A nanobody against a DUF6471 domain-containing protein from Phenylobacterium

The surface this nanobody covers on the Phenylobacterium DUF6471 domain-containing protein is made of helix faces and a loop running to the end of the chain. Structures and binding effects alike are predicted by computer here, never measured.

Target sequence: MADAQTTEQVRGLLKAALAERRIDYRELASLLGRMGTPFSEAQVAERIDHGEITGAFFTLCCEAIGAPIIHLDF

Starting nanobody: QVQLVESGGGLVQAGGSLRLSCAASGSILNLFVSGWYRQAPGKQRELVAAINPEGRIKYADSVKGRFTLSRDNAKNTVYLQMNSLKPEDTAVYYCNVAIFRNYWGQGTQVTVSS

Here is the predicted structure of the unmutated complex.
């Protein structure tokens, strides 16, 4: 269960990753669509700017922009 | 910005125990790989213990059976219980969260005297 502090932290991380790669919401929506997860630009903007960002959505976005979550072999 | 605050380090005699704590900003530890690394003077930073979102734990061979990693998601904190400490365990211990890059705490010194 995400709280407001967690949501803002995850939102900041995602926005920083997008800014670093110079990817706007239109391009992110396109990248997500190519991965089989269709979002319109408006849906991406609403989710990122105003919505709760789930771990699943965060992970998908990071994969889409070429910044996948770091893994260790367990 | 991810913030990690370590505590619990100090000076202890060989054979002793210490418990390290790392409090993370926000409830993110159950979403990403997290754990502890250490760095002794003149050596590279090395993994000590890590836990993944599914709860599986990995230990360095040198600490297996002596150190125990645990995670308290309600407190957004990871713990490292260090038992049977040896002088070779002397290092700065760093909390880590692995997202699209590694995030580190400030480090806490552990010194084990013989």
């Amino acid at each position: 269960m995400a709280d407001a502090q967690t949501t803002e932290q995850v939102r900041g991380l995602l926005k920083a990753a997008l800014a670093e790669r110079r990817i706007d919401y239109r391009e992110l929506a396109s990248l997500l669509g190519r991965m089989g997860t269709p979002f319109s630009e408006a849906q991406v903007a609403e989710r990122i700017d105003h919505g709760e960002i789930t771990g699943a959505f965060f992970t998908l976005c990071c994969e889409a922009i070429g910044a996948p979550i770091i893994h260790l072999d367990f | 910005q991810v913030q990690l605050v370590e505590s619990g380090g100090g000076l202890v005699q060989a054979g002793g125990s210490l418990r390290l704590s790392c409090a993370a900003s926000g409830s993110i530890l159950n979403l990403f790989v997290s754990g502890w690394y250490r760095q002794a003077p003149g050596k590279q930073r090395e993994l000590v213990a890590a836990i993944n979102p599914e709860g599986r734990i990995k230990y360095a061979d040198s600490v297996k059976g002596r150190f125990t990693l645990s995670r308290d998601n309600a407190k957004n904190t990871v713990y490292l219980q260090m038992n049977s400490l040896k002088p070779e365990d002397t290092a700065v211990y760093y909390c880590n969260v692995a997202i699209f890059r590694n995030y580190w705490g400030q480090g806490t010194q552990v010194t084990v005297s013989s």

Numbering runs sequentially along each chain, without an antibody scheme. At the start, the binder's CDR1 lies by target T6 and Q9, its CDR2 by target F74, and its CDR3 by target L13, F58 and I70. Every trial mutates the reference, meaning the best design so far.

Q: What does F32->Y do in CDR1?

A: Predicted affinity falls sharply. Binder F32 rests against target F58 and I69, whereas the tyrosine variant cannot be placed reliably on the target. The added hydroxyl may be hard to accommodate among these nonpolar side chains.

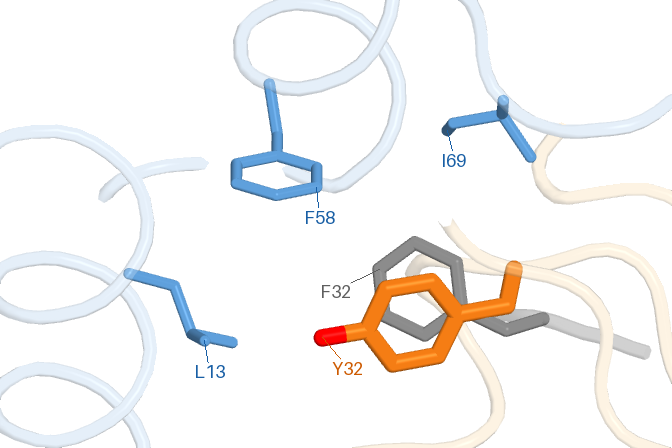
F32->Y beside target L13, F58 and I69, with the old side chain gray, the new one orange and target residues blue. Throughout, dashed lines are the polar contacts of just the one model drawn; only those that persist from model to model count as bonds in the text.

Q: How does V33->T/I57->T fare?

A: It is a much poorer predicted binder, with no dependable pose. Binder V33 in CDR1 sits against target L72 and F74, while I57 in CDR2 only grazes F74. Making a greasy contact polar could be costly, but either threonine might be responsible.

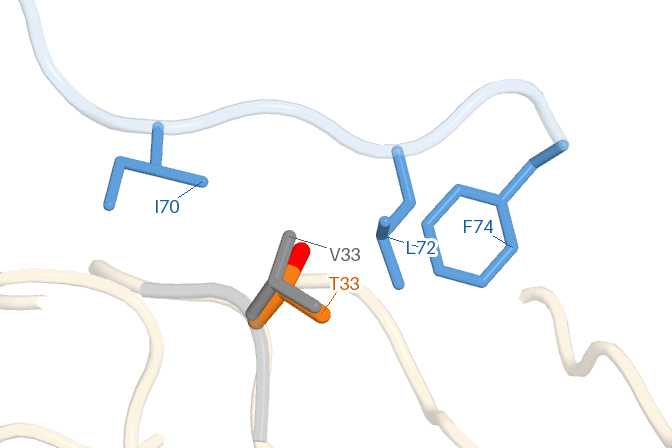
V33->T, laid onto the earlier pose, with target I70, L72 and F74.

Q: What follows from S27->F/F32->Y, both in CDR1?

A: Predicted affinity drops steeply and the pose is uncertain. Binder S27 normally touches target T6 and hydrogen-bonds to it through backbone. Since F32->Y alone already causes a large loss, little can be learned about F27.

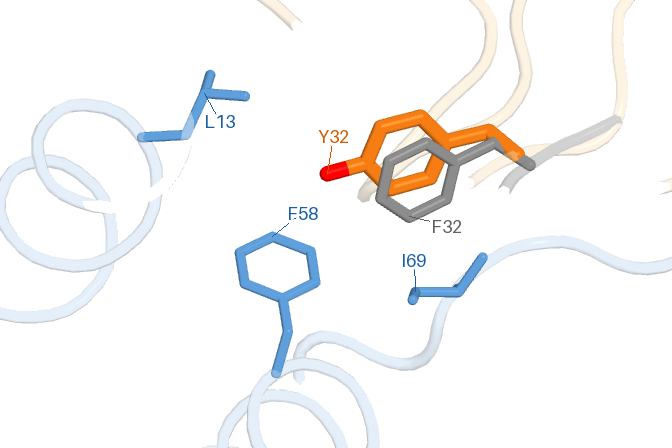
F32->Y near target L13, F58 and I69.

Q: What is the effect of I57->L/Y103->N?

A: The variant is a far poorer predicted binder and has no convincing placement. Binder I57 merely brushes target F74, as Y103 in CDR3 does target L13. Such faint contacts do not explain the loss.

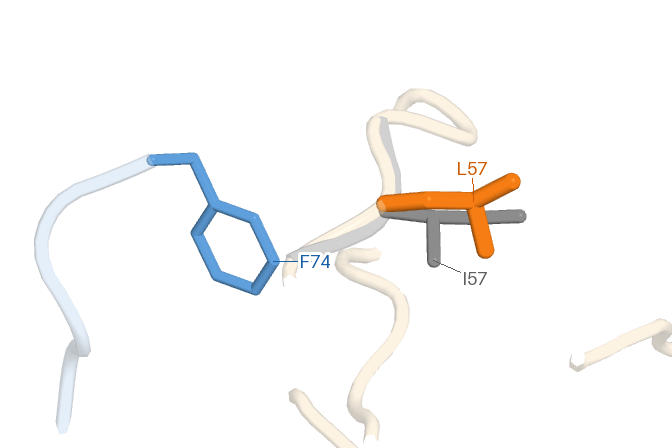
I57->L, overlaid on the earlier pose, next to target F74.

Q: What happens with L31->P/R56->F?

A: Predicted affinity falls a long way, and no trustworthy complex emerges. Binder L31 in CDR1 has no steady contact, but R56 in CDR2 lies against target F74 and hydrogen-bonds to its backbone. Phenylalanine's side chain cannot supply that bond, and proline may distort CDR1; either could matter.

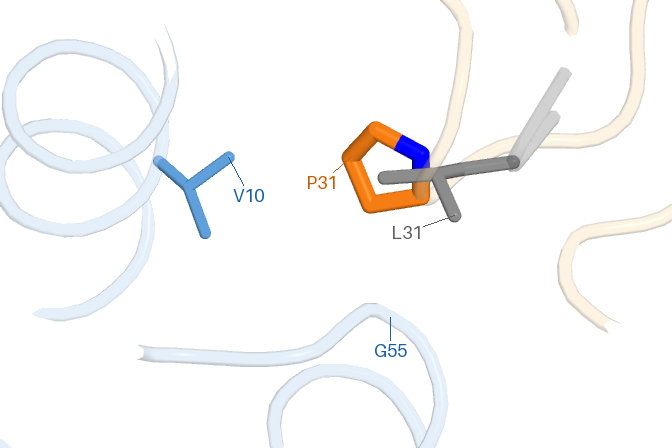
L31->P with target V10 and G55.

Q: How does N102->G in CDR3 compare with the reference?

A: It is a much poorer predicted binder, its pose unresolved. Binder N102 hardly reaches target I70, so lost contact is an unlikely cause. Glycine's flexibility may instead unsettle the loop.

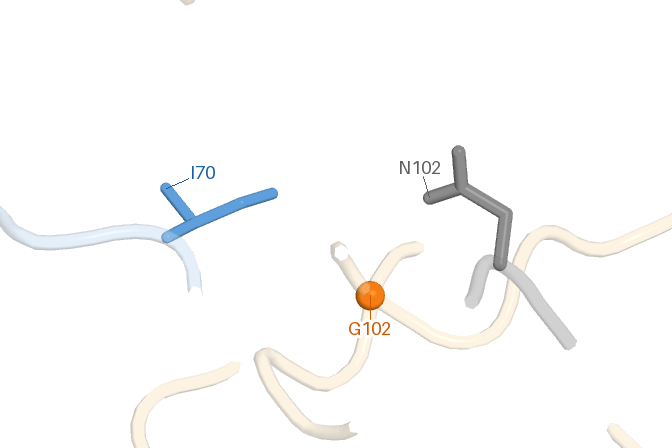
N102->G near target I70.

Q: What about G26->T/Y103->I?

A: Predicted affinity falls heavily, with no reliable pose. Binder G26 in CDR1 skims target Q5, T6 and Q9, and Y103 skims target L13. The contacts leave the cause open, though both trials replacing Y103 share this outcome.

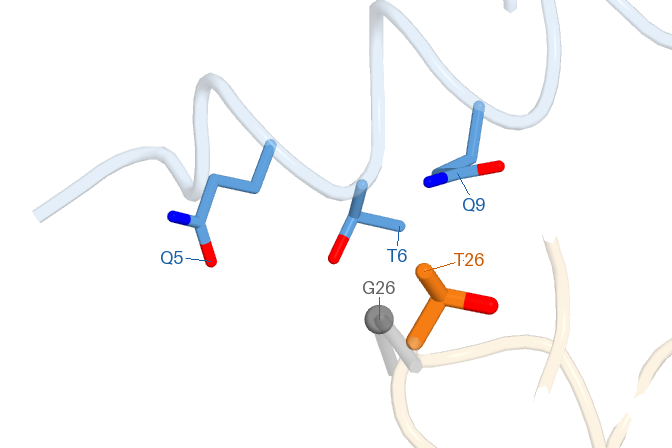
G26->T alongside target Q5, T6 and Q9.

Q: What does G26->S/V33->I bring?

A: Predicted affinity rises. Where glycine scarcely made contact, binder S26 fits against target Q5 and T6 and hydrogen-bonds to Q9. Binder I33 keeps valine's contacts with target L72 and F74 and adds H71. A small hydroxyl-bearing residue seems to suit the polar helix, and a longer hydrocarbon the loop, though their shares cannot be separated. Both mutations enter the reference.

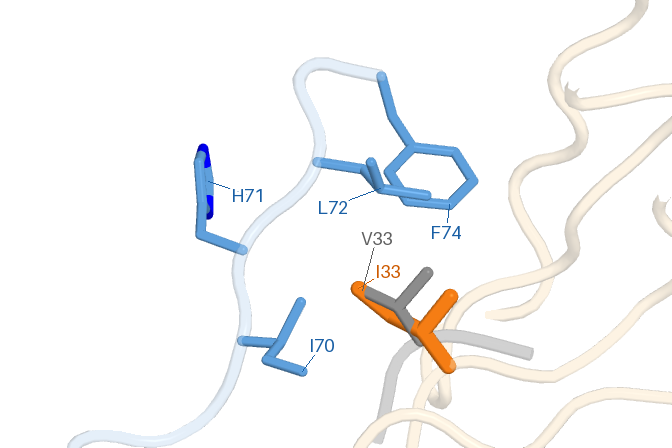
V33->I among target I70, H71, L72 and F74.

Q: How does S27->T/I51->W turn out?

A: This is a far poorer predicted binder. Binder T27 still hydrogen-bonds to target T6, but serine's backbone bond and packing there are gone. In CDR2, W51 touches target F74 as lightly as isoleucine did, so its bulk may disturb the nanobody itself. New contacts from binder L47 and K58 to target L72 do not compensate.

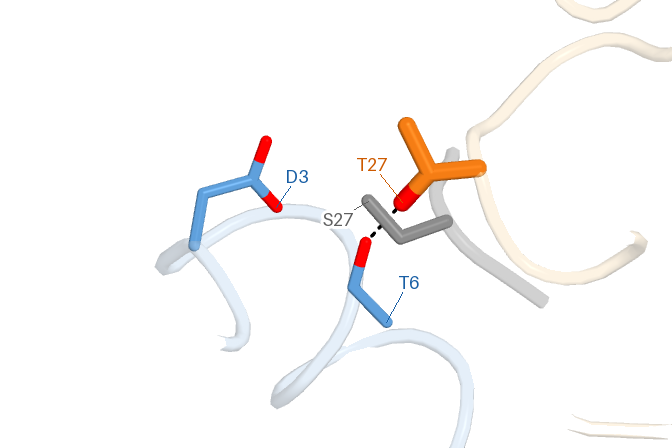
S27->T with target D3 and T6.

Q: What is the result of S26->Y?

A: Predicted affinity falls. Binder Y26 leans on target Q9 and L13, giving up serine's hydrogen bond to Q9 and its contacts with Q5 and T6. Binder S27 gains a backbone bond to Q9 and I99 reaches L13, but Q1 and S25 lose backbone bonds to the target and V2 leaves L13. The ring apparently shifts this whole edge of the interface.

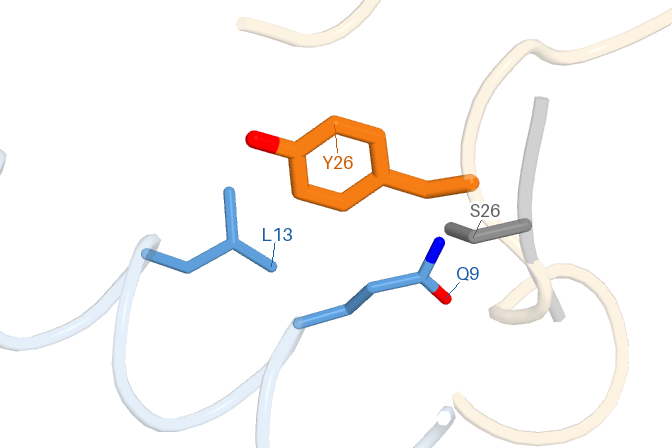
S26->Y, with the old binder laid onto the new pose, by target Q9 and L13.

Q: What does L31->W do?

A: It gives a better predicted binder. Leucine at this point only grazes target T6 and V10, while tryptophan settles against both and extends to target T54 and G55. Its broad ring probably fills space that leucine leaves empty. W31 is carried forward.

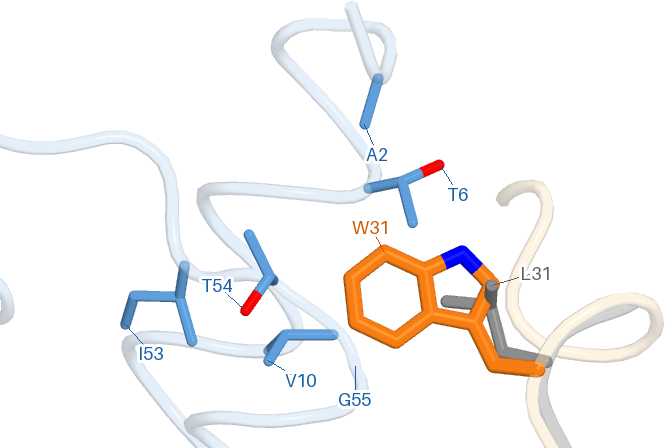
L31->W amid target A2, T6, V10, I53, T54 and G55.

Q: How does F32->Q/F100->I perform?

A: Predicted affinity drops greatly, and the variant has no clear pose. In the reference, binder F32 covers target F58 and I69, and F100 in CDR3 nestles among target L13, A17, F58 and A67. Removing both rings plausibly strips the hydrophobic center, although neither mutation is tested alone.

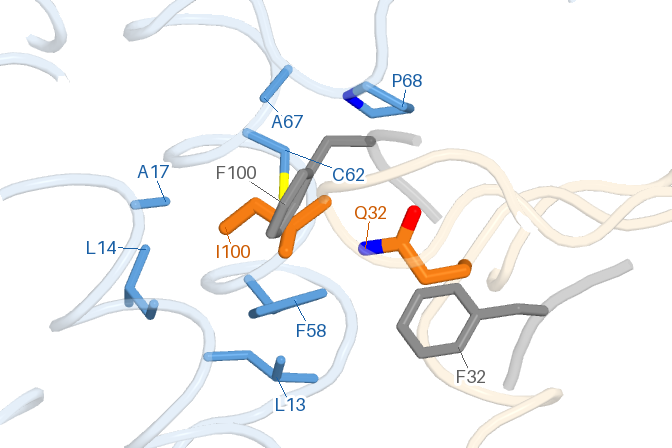
F100->I and F32->Q with target L13, L14, A17, F58, C62, A67 and P68.

Q: What comes of S26->P/I51->W?

A: The design is a much poorer predicted binder that cannot be positioned with confidence. Proline lacks the hydroxyl of binder S26, which bonds to target Q9, and it constrains the backbone. Position 51 is barely in contact with target F74, but W51 also featured in an earlier large loss, so proline cannot be singled out.

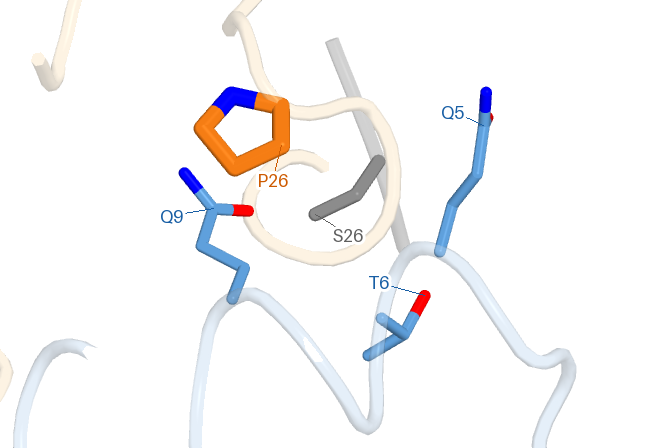
S26->P, superposed on the earlier pose, with target Q5, T6 and Q9.

Q: What does K58->V/F100->V change?

A: Predicted affinity falls steeply, leaving the pose in doubt. Binder K58 in CDR2 hydrogen-bonds to the backbone of target D73 and lies along F74. Valine's side chain cannot make that bond, and at position 100 it is probably too short to span target L13, A17, F58 and A67.

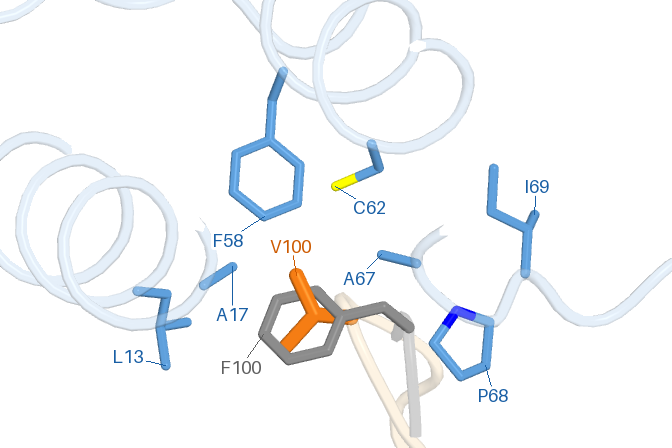
F100->V facing target L13, A17, F58, C62, A67, P68 and I69.

Q: And N30->Q/F100->Y?

A: The pair makes a better predicted binder. Binder Y100 retains all of phenylalanine's contacts, adds target C62 and hydrogen-bonds to the backbone of target L13. Position 30 in CDR1 has no steady contact before or after, so tyrosine is the likelier contributor, though this is unproven. Both mutations join the reference.

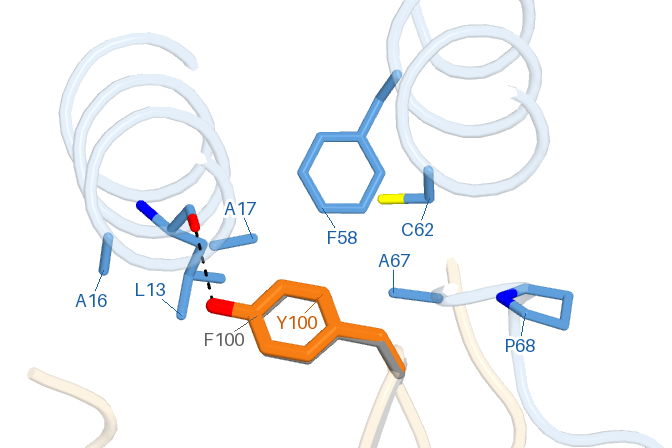
F100->Y with target L13, A16, A17, F58, C62, A67 and P68.

Q: What happens with S26->G/Y100->F?

A: Predicted affinity falls by a wide margin. Binder G26 loses the bond to target Q9 and barely meets the helix, while F100 loses target C62 and the backbone bond to L13. Binder S25 moves its backbone bond from target Q5 to Q9. This double reversion suggests the hydroxyls matter, without showing which matters more.

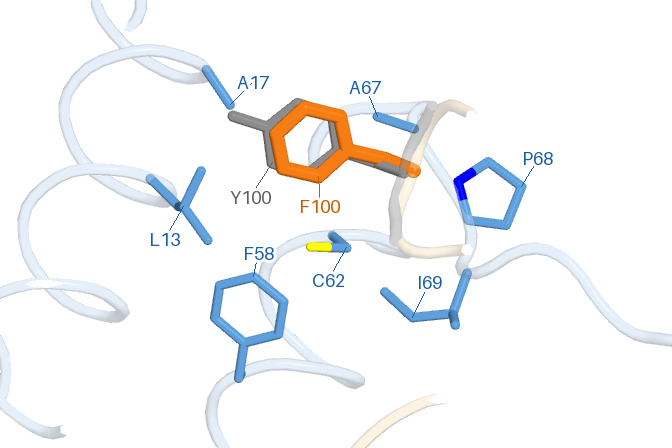
Y100->F beside target L13, A17, F58, C62, A67, P68 and I69.

Q: How does A50->I/R101->K compare?

A: Predicted affinity is about the same, and the reference stays. Binder I50 in CDR2 contacts target F74 just as alanine does. In CDR3, K101 gives up arginine's salt bridge with target E20 and only brushes target I70. The bridge may be dispensable, or isoleucine may offset its loss.

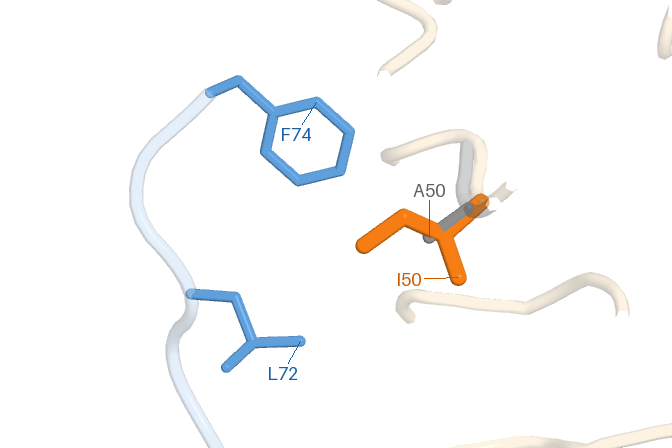
A50->I next to target L72 and F74.

The best design overall carries G26->S/N30->Q/L31->W/V33->I/F100->Y and is a far better predicted binder than the start, with a confidently modelled interface.

Final nanobody: QVQLVESGGGLVQAGGSLRLSCAASSSILQWFISGWYRQAPGKQRELVAAINPEGRIKYADSVKGRFTLSRDNAKNTVYLQMNSLKPEDTAVYYCNVAIYRNYWGQGTQVTVSS

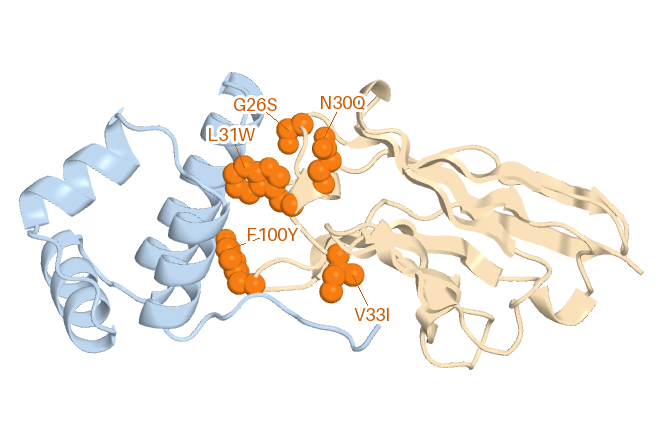
The whole final complex, with the target pale blue, the binder pale orange and side chains that differ from the start as orange spheres.

Against this target, the predictions favor an aromatic center. Binder F32 covers target F58 and I69, Y100 sits among target L13, A17, F58, C62 and A67 with a hydrogen bond to the L13 backbone, and W31 bridges target T6 and V10 to T54 and G55. Along the target's first helix, they favor small polar serines at binder positions 26 and 27. At the target's terminal loop, they favor nonpolar I33 against L72 and F74, with R56 and K58 retained beside F74 and the backbone of I99 paired with target I70.

The predictions argue against tyrosine at binder position 26 or 32 and glycine at 102. With less certainty, because the mutations come in pairs, they also disfavor small aliphatic residues at 100, polar ones at 33, tryptophan at 51, proline in CDR1, and replacing I57 or Y103.